A binder for the cobalamin-dependent methionine synthase-like protein of Aminicella lysinilytica faces a chemically mixed site. Nonpolar helical surfaces lie beside charged side chains and polar loops, so burying the former must be reconciled with the cost of stripping water from the latter. The binder here is a 124-residue nanobody, numbered sequentially along the chain, as is the target. All structures and binding effects are computational predictions, with no experimental measurement behind them.

Target sequence: MKKKILRITEQELHRQAESIFIKACGFDLSKEKDRRMMATARAVWSQEYEGREFPAIIGSFGADTFADGIVDLGDGPISCNIFEGIPEDAVSEVYAFTLTAGEYSIDSDSDMMGYVYADIWGTSYVEAASEYVKSLIDSGIGSGLTLSPEFGPGYFGIPVENTRKLADILRADDIGIQVNDGGLLIPQKSCASIMFAFHDFQLDAPAACVTCQGAKGGCKFCNITKK

Starting design: QVQLQESGGGLVQAGESLRLSCAASGGTSSIYSMGWFRQAPGKEREFVASILWSGTPIYAMDFVKGRFTISRDNSKNTLYLQMNSLKPEDTAVYYCAASTRRFITVFPRLYDYWGQGTQVTVSS

Here is the predicted structure of the unmutated complex.
């Protein structure tokens, strides 16, 4: 495993995180009501997120970590139905990463809307940081390779119990991330993800498939696993 | 596809209690929060309470907090709303909703799945 630890600044993420936040809230800033609501949300951002750093760990692994529809980075097998459709010889590298937006302090009992906005900001920064990491990986892969979508526990039918395997191999505790008994990352505004670098293969994942558990016997409308 | 089915509504007298249930089926592992909304005749649908997968609840206003309790049984994929000390102004159709978003929300448009609703009627 080749490992990289980085601390992404809030400034590097802000434009994308704000765009994600506005979309998540459904705000139309041409409307005065939504501009007022956004001003309240920006006050919460200033209190909780302005000036933060977002630590991330990236691990790169050889093609030998993927075989027979299974990823094993050294801490046991990780699989889902989608991986069964990936040709073994199409995988050039496997990447894993973890990152956190940290915790926020607003309590829902004292300020319900502040709590809601702080929570949406946290998710917006996790998503922005994930896109930042994907761009960094994409810029570093060889010419002619294509990155897969992000996969991870809780997505694409990958059981959440697999979270500990990713967290342990990446040493997520080095950036303050823990895994509880239910397989959830702590702080909650954290992620752990897998990506493939493909040679002569492209994997498209429709938005509806991101939250799909994968049916036993496969989905008859699934076009991710083309044979 | 997630499907939600409410039960437990009905007619009660003021001061009594009801417990609403919402059974979730289908791709339920993707659900990060579930909530209750209500809609009285001629009024807009309003947020009542929501709960994260982690069990952290939020409530719309102080007047429902303390009378209503939201809870979730993850082993049964079932959401509950315990409603105590019911008042005539609580009369509404109560809707269960689920969100796949990685955040808590009070905005109905951010809930991806909705039940058919269950009527709660509180008489004087």
């Amino acid at each position: 495993m080749k490992k990289k630890i980085l601390r992404i600044t809030e400034q590097e993420l802000h434009r994308q995180a704000e765009s994600i936040f506005i979309k998540a809230c459904g705000f139309d800033l041409s409307k005065e009501k939504d501009r007022r609501m956004m001003a309240t949300a920006r006050a919460v951002w200033s209190q909780e997120y302005e000036g933060r750093e977002f630590p991330a760990i990236i691990g790169s692994f050889g093609a030998d970590t993927f075989a027979d529809g299974i990823v094993d980075l050294g801490d046991g097998p990780i699989s889902c139905n989608i991986f069964e459709g990936i040709p073994e010889d199409a995988v050039s590298e496997v990447y894993a990463f973890t990152l956190t937006a940290g915790e926020y302090s607003i309590d829902s009992d004292s300020d319900m809307m502040g709590y809601v906005y702080a929570d949406i900001w946290g998710t917006s920064y996790v998503e922005a940081a994930s896109e930042y990491v994907k761009s960094l990986i994409d810029s570093g892969i060889g010419s002619g390779l294509t990155l897969s979508p992000e996969f991870g526990p809780g997505y694409f039918g990958i059981p959440v119990e697999n979270t500990r395997k990713l967290a342990d191999i990446l040493r997520a505790d080095d950036i303050g991330i823990q895994v509880n008994d239910g397989g959830l990352l702590i702080p909650q505004k954290s992620c752990a993800s897998i990506m493939f670098a493909f040679h002569d293969f492209q994997l498209d994942a429709p938005a509806a498939c991101v939250t799909c558990q994968g049916a036993k016997g496969g989905c008859k409308f699934c076009n991710i696993t083309k044979k | 596809q997630v499907q939600l089915q409410e039960s437990g509504g009905g007619l009660v007298q003021a001061g009594e209690s009801l417990r609403l249930s919402c059974a979730a089926s289908g791709g339920t592992s993707s659900i990060y929060s579930m909530g209750w909304f209500r809609q009285a005749p001629g009024k807009e649908r309003e947020f009542v309470a929501s709960i994260l997968w982690s069990g952290t609840p939020i409530y719309a206003m102080d007047f429902v907090k303390g009378r209503f309790t939201i809870s979730r049984d993850n082993s049964k994929n079932t959401l509950y709303l315990q409603m105590n000390s019911l008042k005539p102004e609580d009369t509404a159709v109560y809707y269960c909703a689920a969100s796949t978003r990685r955040f808590i929300t009070v905005f109905p448009r951010l809930y991806d799945y909705w039940g058919q609703g269950t009527q709660v009627t509180v008489s004087s």

Initially, the binder's CDR3 supplies most of the interface, with Phe103 and Ile104 against the target helix that runs from Met112 to Thr123. Each variant is compared with the working design, the best one up to that point.

The predicted change in binding for I58F/R102Y/F107A is a large decrease. Beforehand, the binder's Ile58 in CDR2 packs against target Tyr115. In CDR3, Phe107 rests on target Met37, and Arg102 hydrogen-bonds to target Thr123, Tyr155 and Lys189. The variant cannot be placed reliably on the target, and the loss cannot be assigned to any one edit.

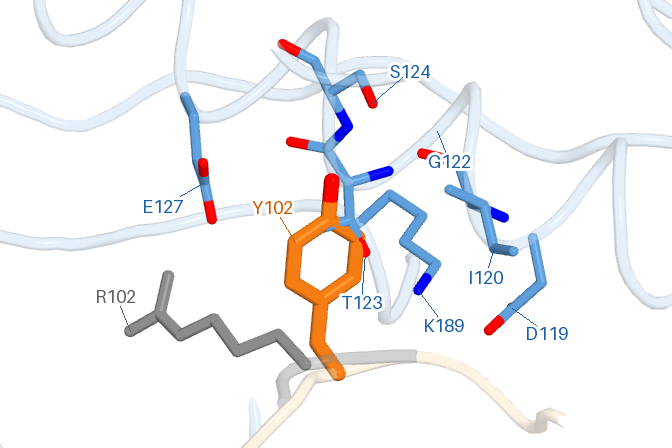
R102Y, laid onto the earlier pose near target Thr123, Glu127 and Lys189, with the old side chain gray, the new one orange and target residues blue. Here and below, any dashes link polar atoms that lie close in one sampled model; the description keeps to bonds found in a majority of the models.

The bottom line on R102N is poorer predicted binding. The binder's arginine both packs against and hydrogen-bonds to target Tyr155, whereas the asparagine variant has no dependable pose. The shorter side chain may offer too little reach or packing surface.

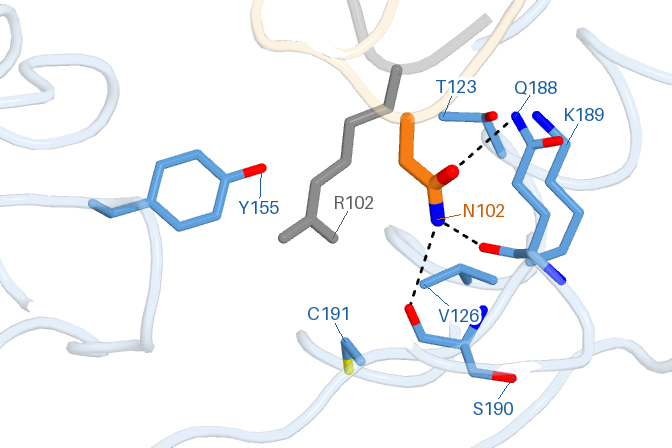
R102N with target Thr123, Tyr155 and Lys189.

Swapped into the working design, F103R is predicted to impair binding severely. The binder's Phe103 packs among target Ala24, Asp119, Ile120 and Thr123, and with arginine the binding geometry becomes uncertain. This largely nonpolar patch probably accommodates a charge poorly, despite the nearby aspartate.

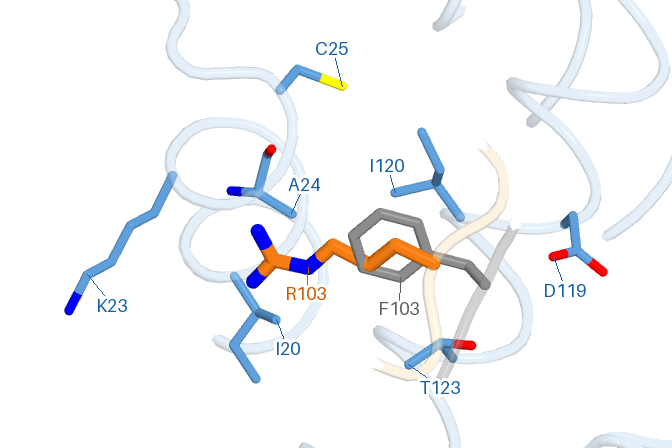
F103R, laid onto the earlier pose among target Ala24, Asp119, Ile120 and Thr123.

For Y32A/F103Y/L110F, computed binding falls sharply. The binder's Tyr32 in CDR1 has no persistent target contact, while Phe103 and Leu110 in CDR3 both lean on target Ala24. No reliable pose emerges. An added hydroxyl and a bulkier neighbour could crowd this patch, but the edits are not tested separately.

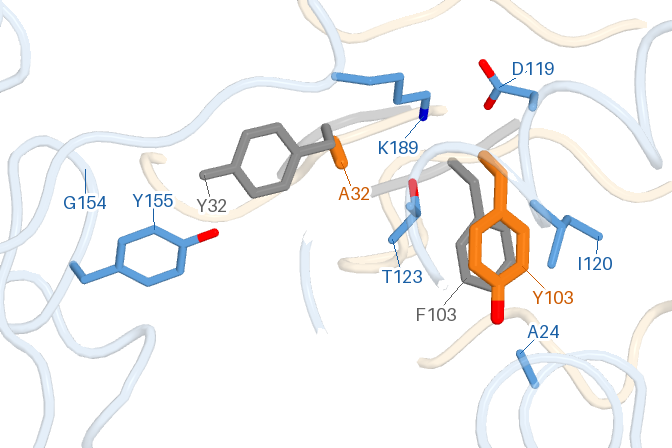
F103Y and Y32A, laid onto the earlier pose, with target Ala24, Ile120, Tyr155 and Lys189.

The verdict on F107I is weaker predicted binding. The binder's phenylalanine lies against target Met37, and the isoleucine variant yields no trustworthy placement. Both residues are hydrophobic, which suggests that the size or flat shape of the ring matters.

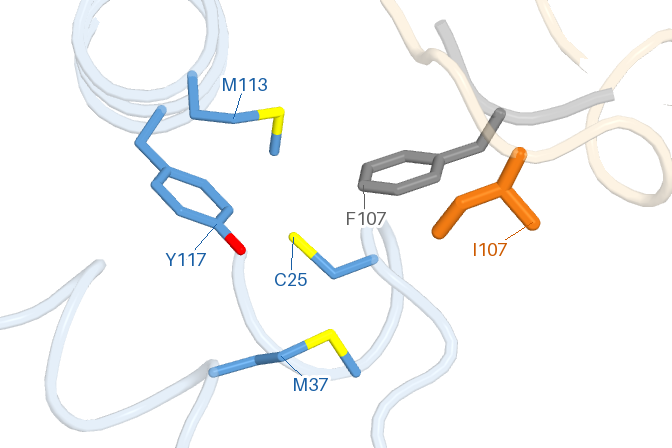
F107I with target Cys25, Met37, Met113 and Tyr117.

Introduced into CDR2, L52K is predicted to boost binding greatly, and it enters the working design. The binder's leucine only grazes target Tyr115 and Gln188. Lysine packs against Tyr115, forms a salt bridge with Asp119 and hydrogen-bonds to Tyr104, Tyr115 and Gln188, all on the target. These partners plausibly repay the cost of desolvating its amine. The binder's Thr56 and Ile58 also gain packing on target Tyr115 and Met112, respectively.

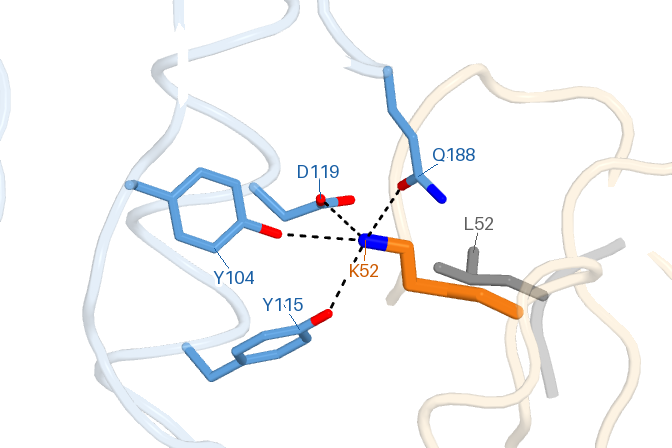
L52K with target Tyr104, Tyr115, Asp119 and Gln188.

Modelled binding increases with S54D, which is carried forward. Serine and aspartate at this CDR2 position both hydrogen-bond to target Gln188. A carboxylate may be the stronger acceptor, but the unchanged contact does not by itself explain the gain.

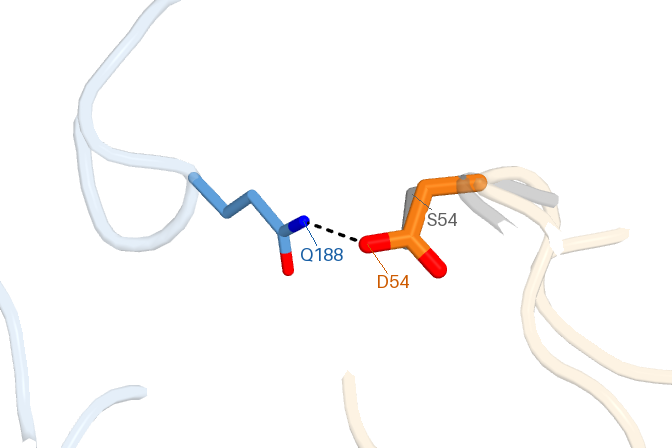
S54D beside target Gln188.

The net result of S29F/W53S/V106P is improved predicted binding, and all three edits are kept. Binder position 29 in CDR1 has no lasting target contact as either residue. In CDR2, Ser53 only brushes target Leu184 and Gln188, where tryptophan packs. In CDR3, Pro106 sits on target Val116, whereas valine contacts Met112 and Met113.

The pose also shifts. The binder's Thr28 now packs against target Gly154 and Val160 and hydrogen-bonds to the Gly154 backbone. Hydrogen bonds are lost from binder Tyr32 to target Lys189, and from binder Lys52 and Asp54 to target Gln188. The new CDR1 contacts may outweigh these losses, but no single edit can be credited.

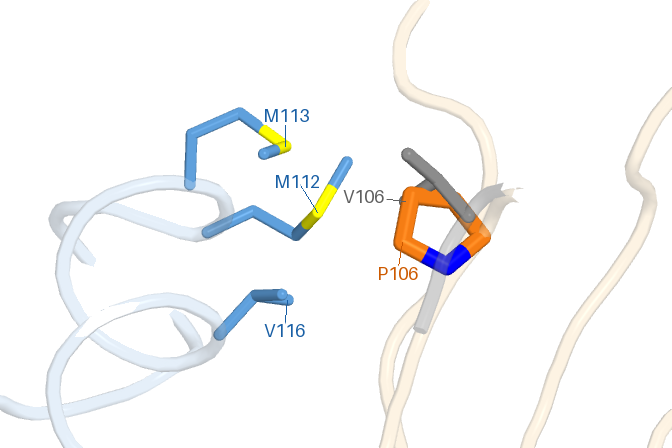
V106P with target Met112, Met113 and Val116.

Placed in the working design, F107Y leaves predicted binding about the same and is not adopted. The binder's Phe107 by now packs on target Met113, while tyrosine lies against Cys25 and Ile120. Elsewhere, binder Lys52 loses its salt bridge, and gains include a backbone hydrogen bond from binder Thr100 to target Tyr155. These changes may cancel. Together with the isoleucine result, this suggests a preference for an aromatic ring.

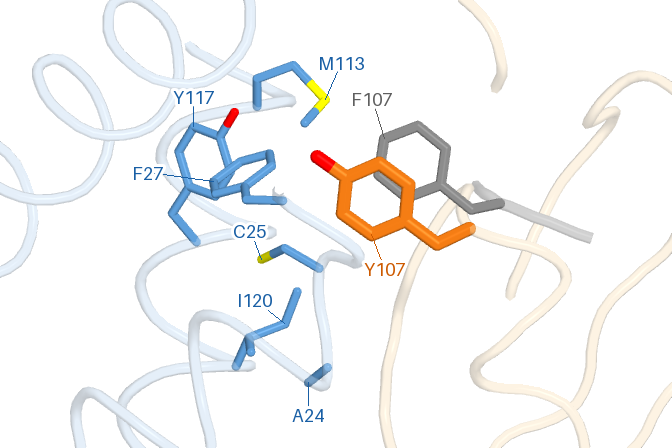
F107Y with target Cys25, Met113 and Ile120.

The computed effect of I104K is a steep drop in binding. The binder's Ile104 packs against target Tyr115, Val116 and Asp119, and its backbone hydrogen-bonds to Asp119. With lysine, no credible pose is found. The likely problem is lost nonpolar packing, compounded by a new positive charge near an aspartate already paired with binder Lys52.

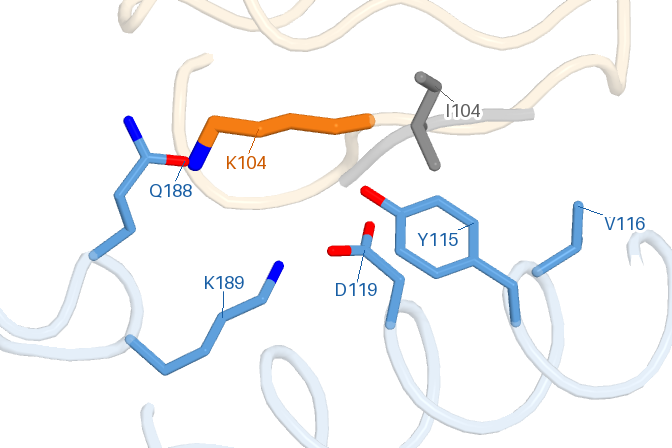
I104K with target Tyr115, Val116, Asp119 and Lys189.

The outcome for G26K/G27S/P106I is much poorer predicted binding. In the binder's CDR1, position 26 remains marginal to the interface, Ser27 loses the backbone hydrogen bond that glycine makes to target Gln213, and Thr28 loses its bond to target Gly154. In CDR3, Ile106 contacts target Met112 instead of Val116. Binder Lys52 regains its bond to target Gln188, evidently without compensating. Replacing glycines and a proline may reshape both loops, although the individual effects are unresolved.

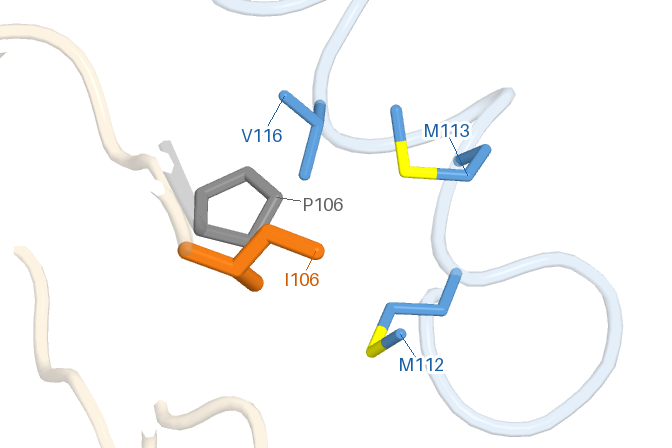
P106I with target Met112, Met113 and Val116.

Substituted into CDR3, R101P is expected to weaken binding greatly. The binder's arginine only skims target Thr123, and proline makes no stable contact. However, binder Phe103 loses packing on target Asp119, Ile104 loses target Val116, and Arg109 loses its hydrogen bond to the target Cys25 backbone, although Phe107 and Lys52 gain contacts. Proline restricts the backbone and lacks an amide hydrogen, so it probably distorts the loop.

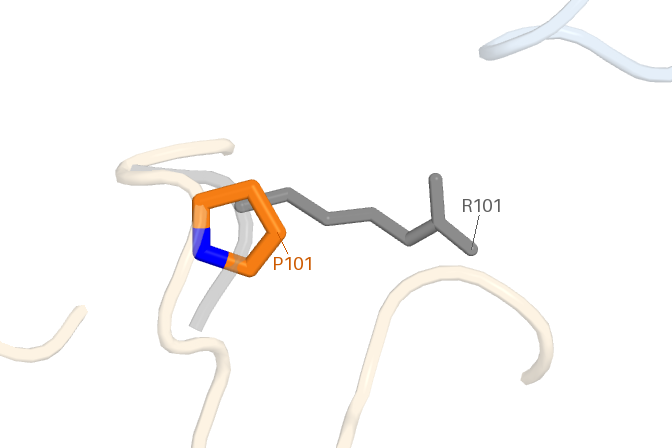
R101P, with no target residue close enough to be drawn.

For Y59V, the predicted change in binding is negligible, and the edit is set aside. Either side chain at this CDR2 position only just reaches target Met112, consistent with a peripheral role. Binder Lys52 recovers its bond to target Gln188, while binder Ile104 loses contact with target Val116.

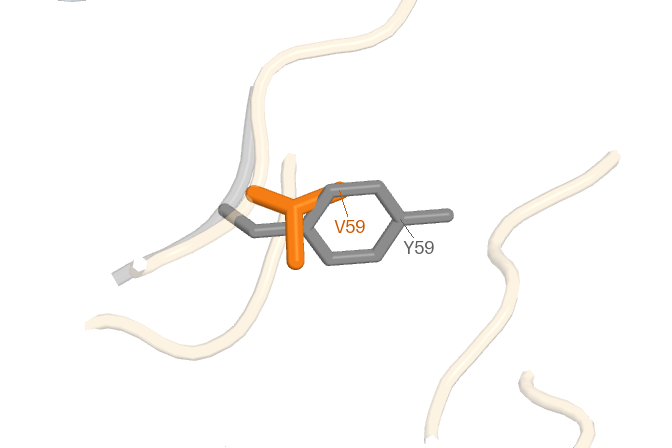
Y59V, with no target residue near enough to be shown.

The bottom line on R102W is essentially unaffected predicted binding, so arginine stays. Both binder residues hydrogen-bond through their backbone to target Thr123 and Lys189, and tryptophan adds packing on these and Val126 without evident benefit. Positive charge therefore seems dispensable in this pose. The earlier loss with asparagine may reflect its small size, or the starting pose, in which arginine also engages target Tyr155.

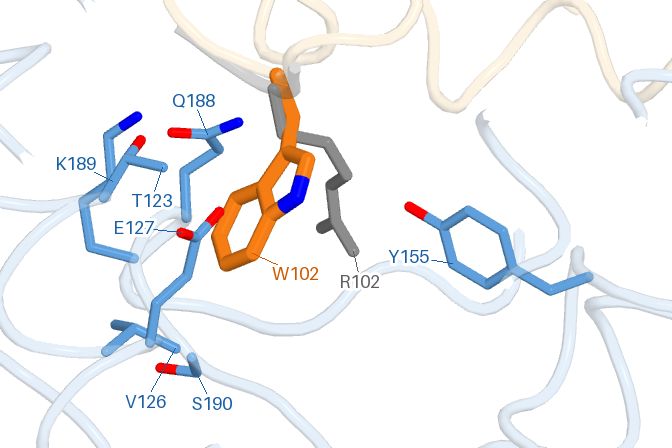
R102W with target Thr123, Val126 and Lys189.

The best design overall carries S29F/L52K/W53S/S54D/V106P. It has a confidently modelled interface and is predicted to bind far better than the starting design.

Final design: QVQLQESGGGLVQAGESLRLSCAASGGTFSIYSMGWFRQAPGKEREFVASIKSDGTPIYAMDFVKGRFTISRDNSKNTLYLQMNSLKPEDTAVYYCAASTRRFITPFPRLYDYWGQGTQVTVSS

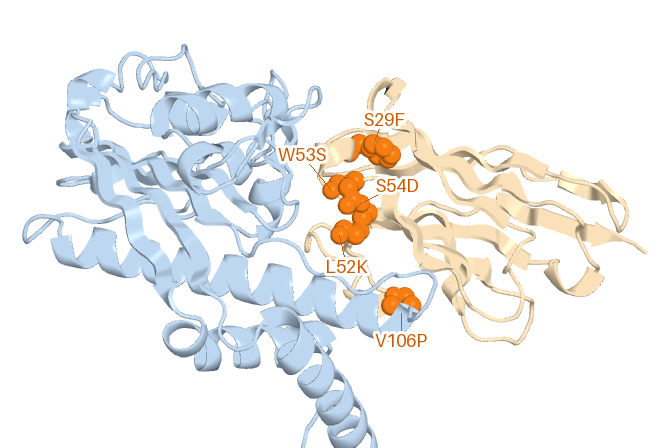
The final complex, with the target pale blue, the binder pale orange and side chains that differ from the start as orange spheres.

For this target, the predictions favor a nonpolar CDR3 core, with binder Phe103 by target Ala24 and Ile120, binder Ile104 on target Tyr115 and Val116, and an aromatic residue at binder position 107. Position 102 accepts arginine or tryptophan, with its backbone bonded to target Thr123 and Lys189. In CDR2, they favor Lys52, whose amine meets target Asp119, Tyr104 and Tyr115, and aspartate over serine at 54. Binder Gly27, Thr28 and Pro106 contribute contacts, though their roles are not isolated. The predictions disfavor positive charge at binder positions 103 and 104, proline at 101, asparagine at 102 and isoleucine at 107.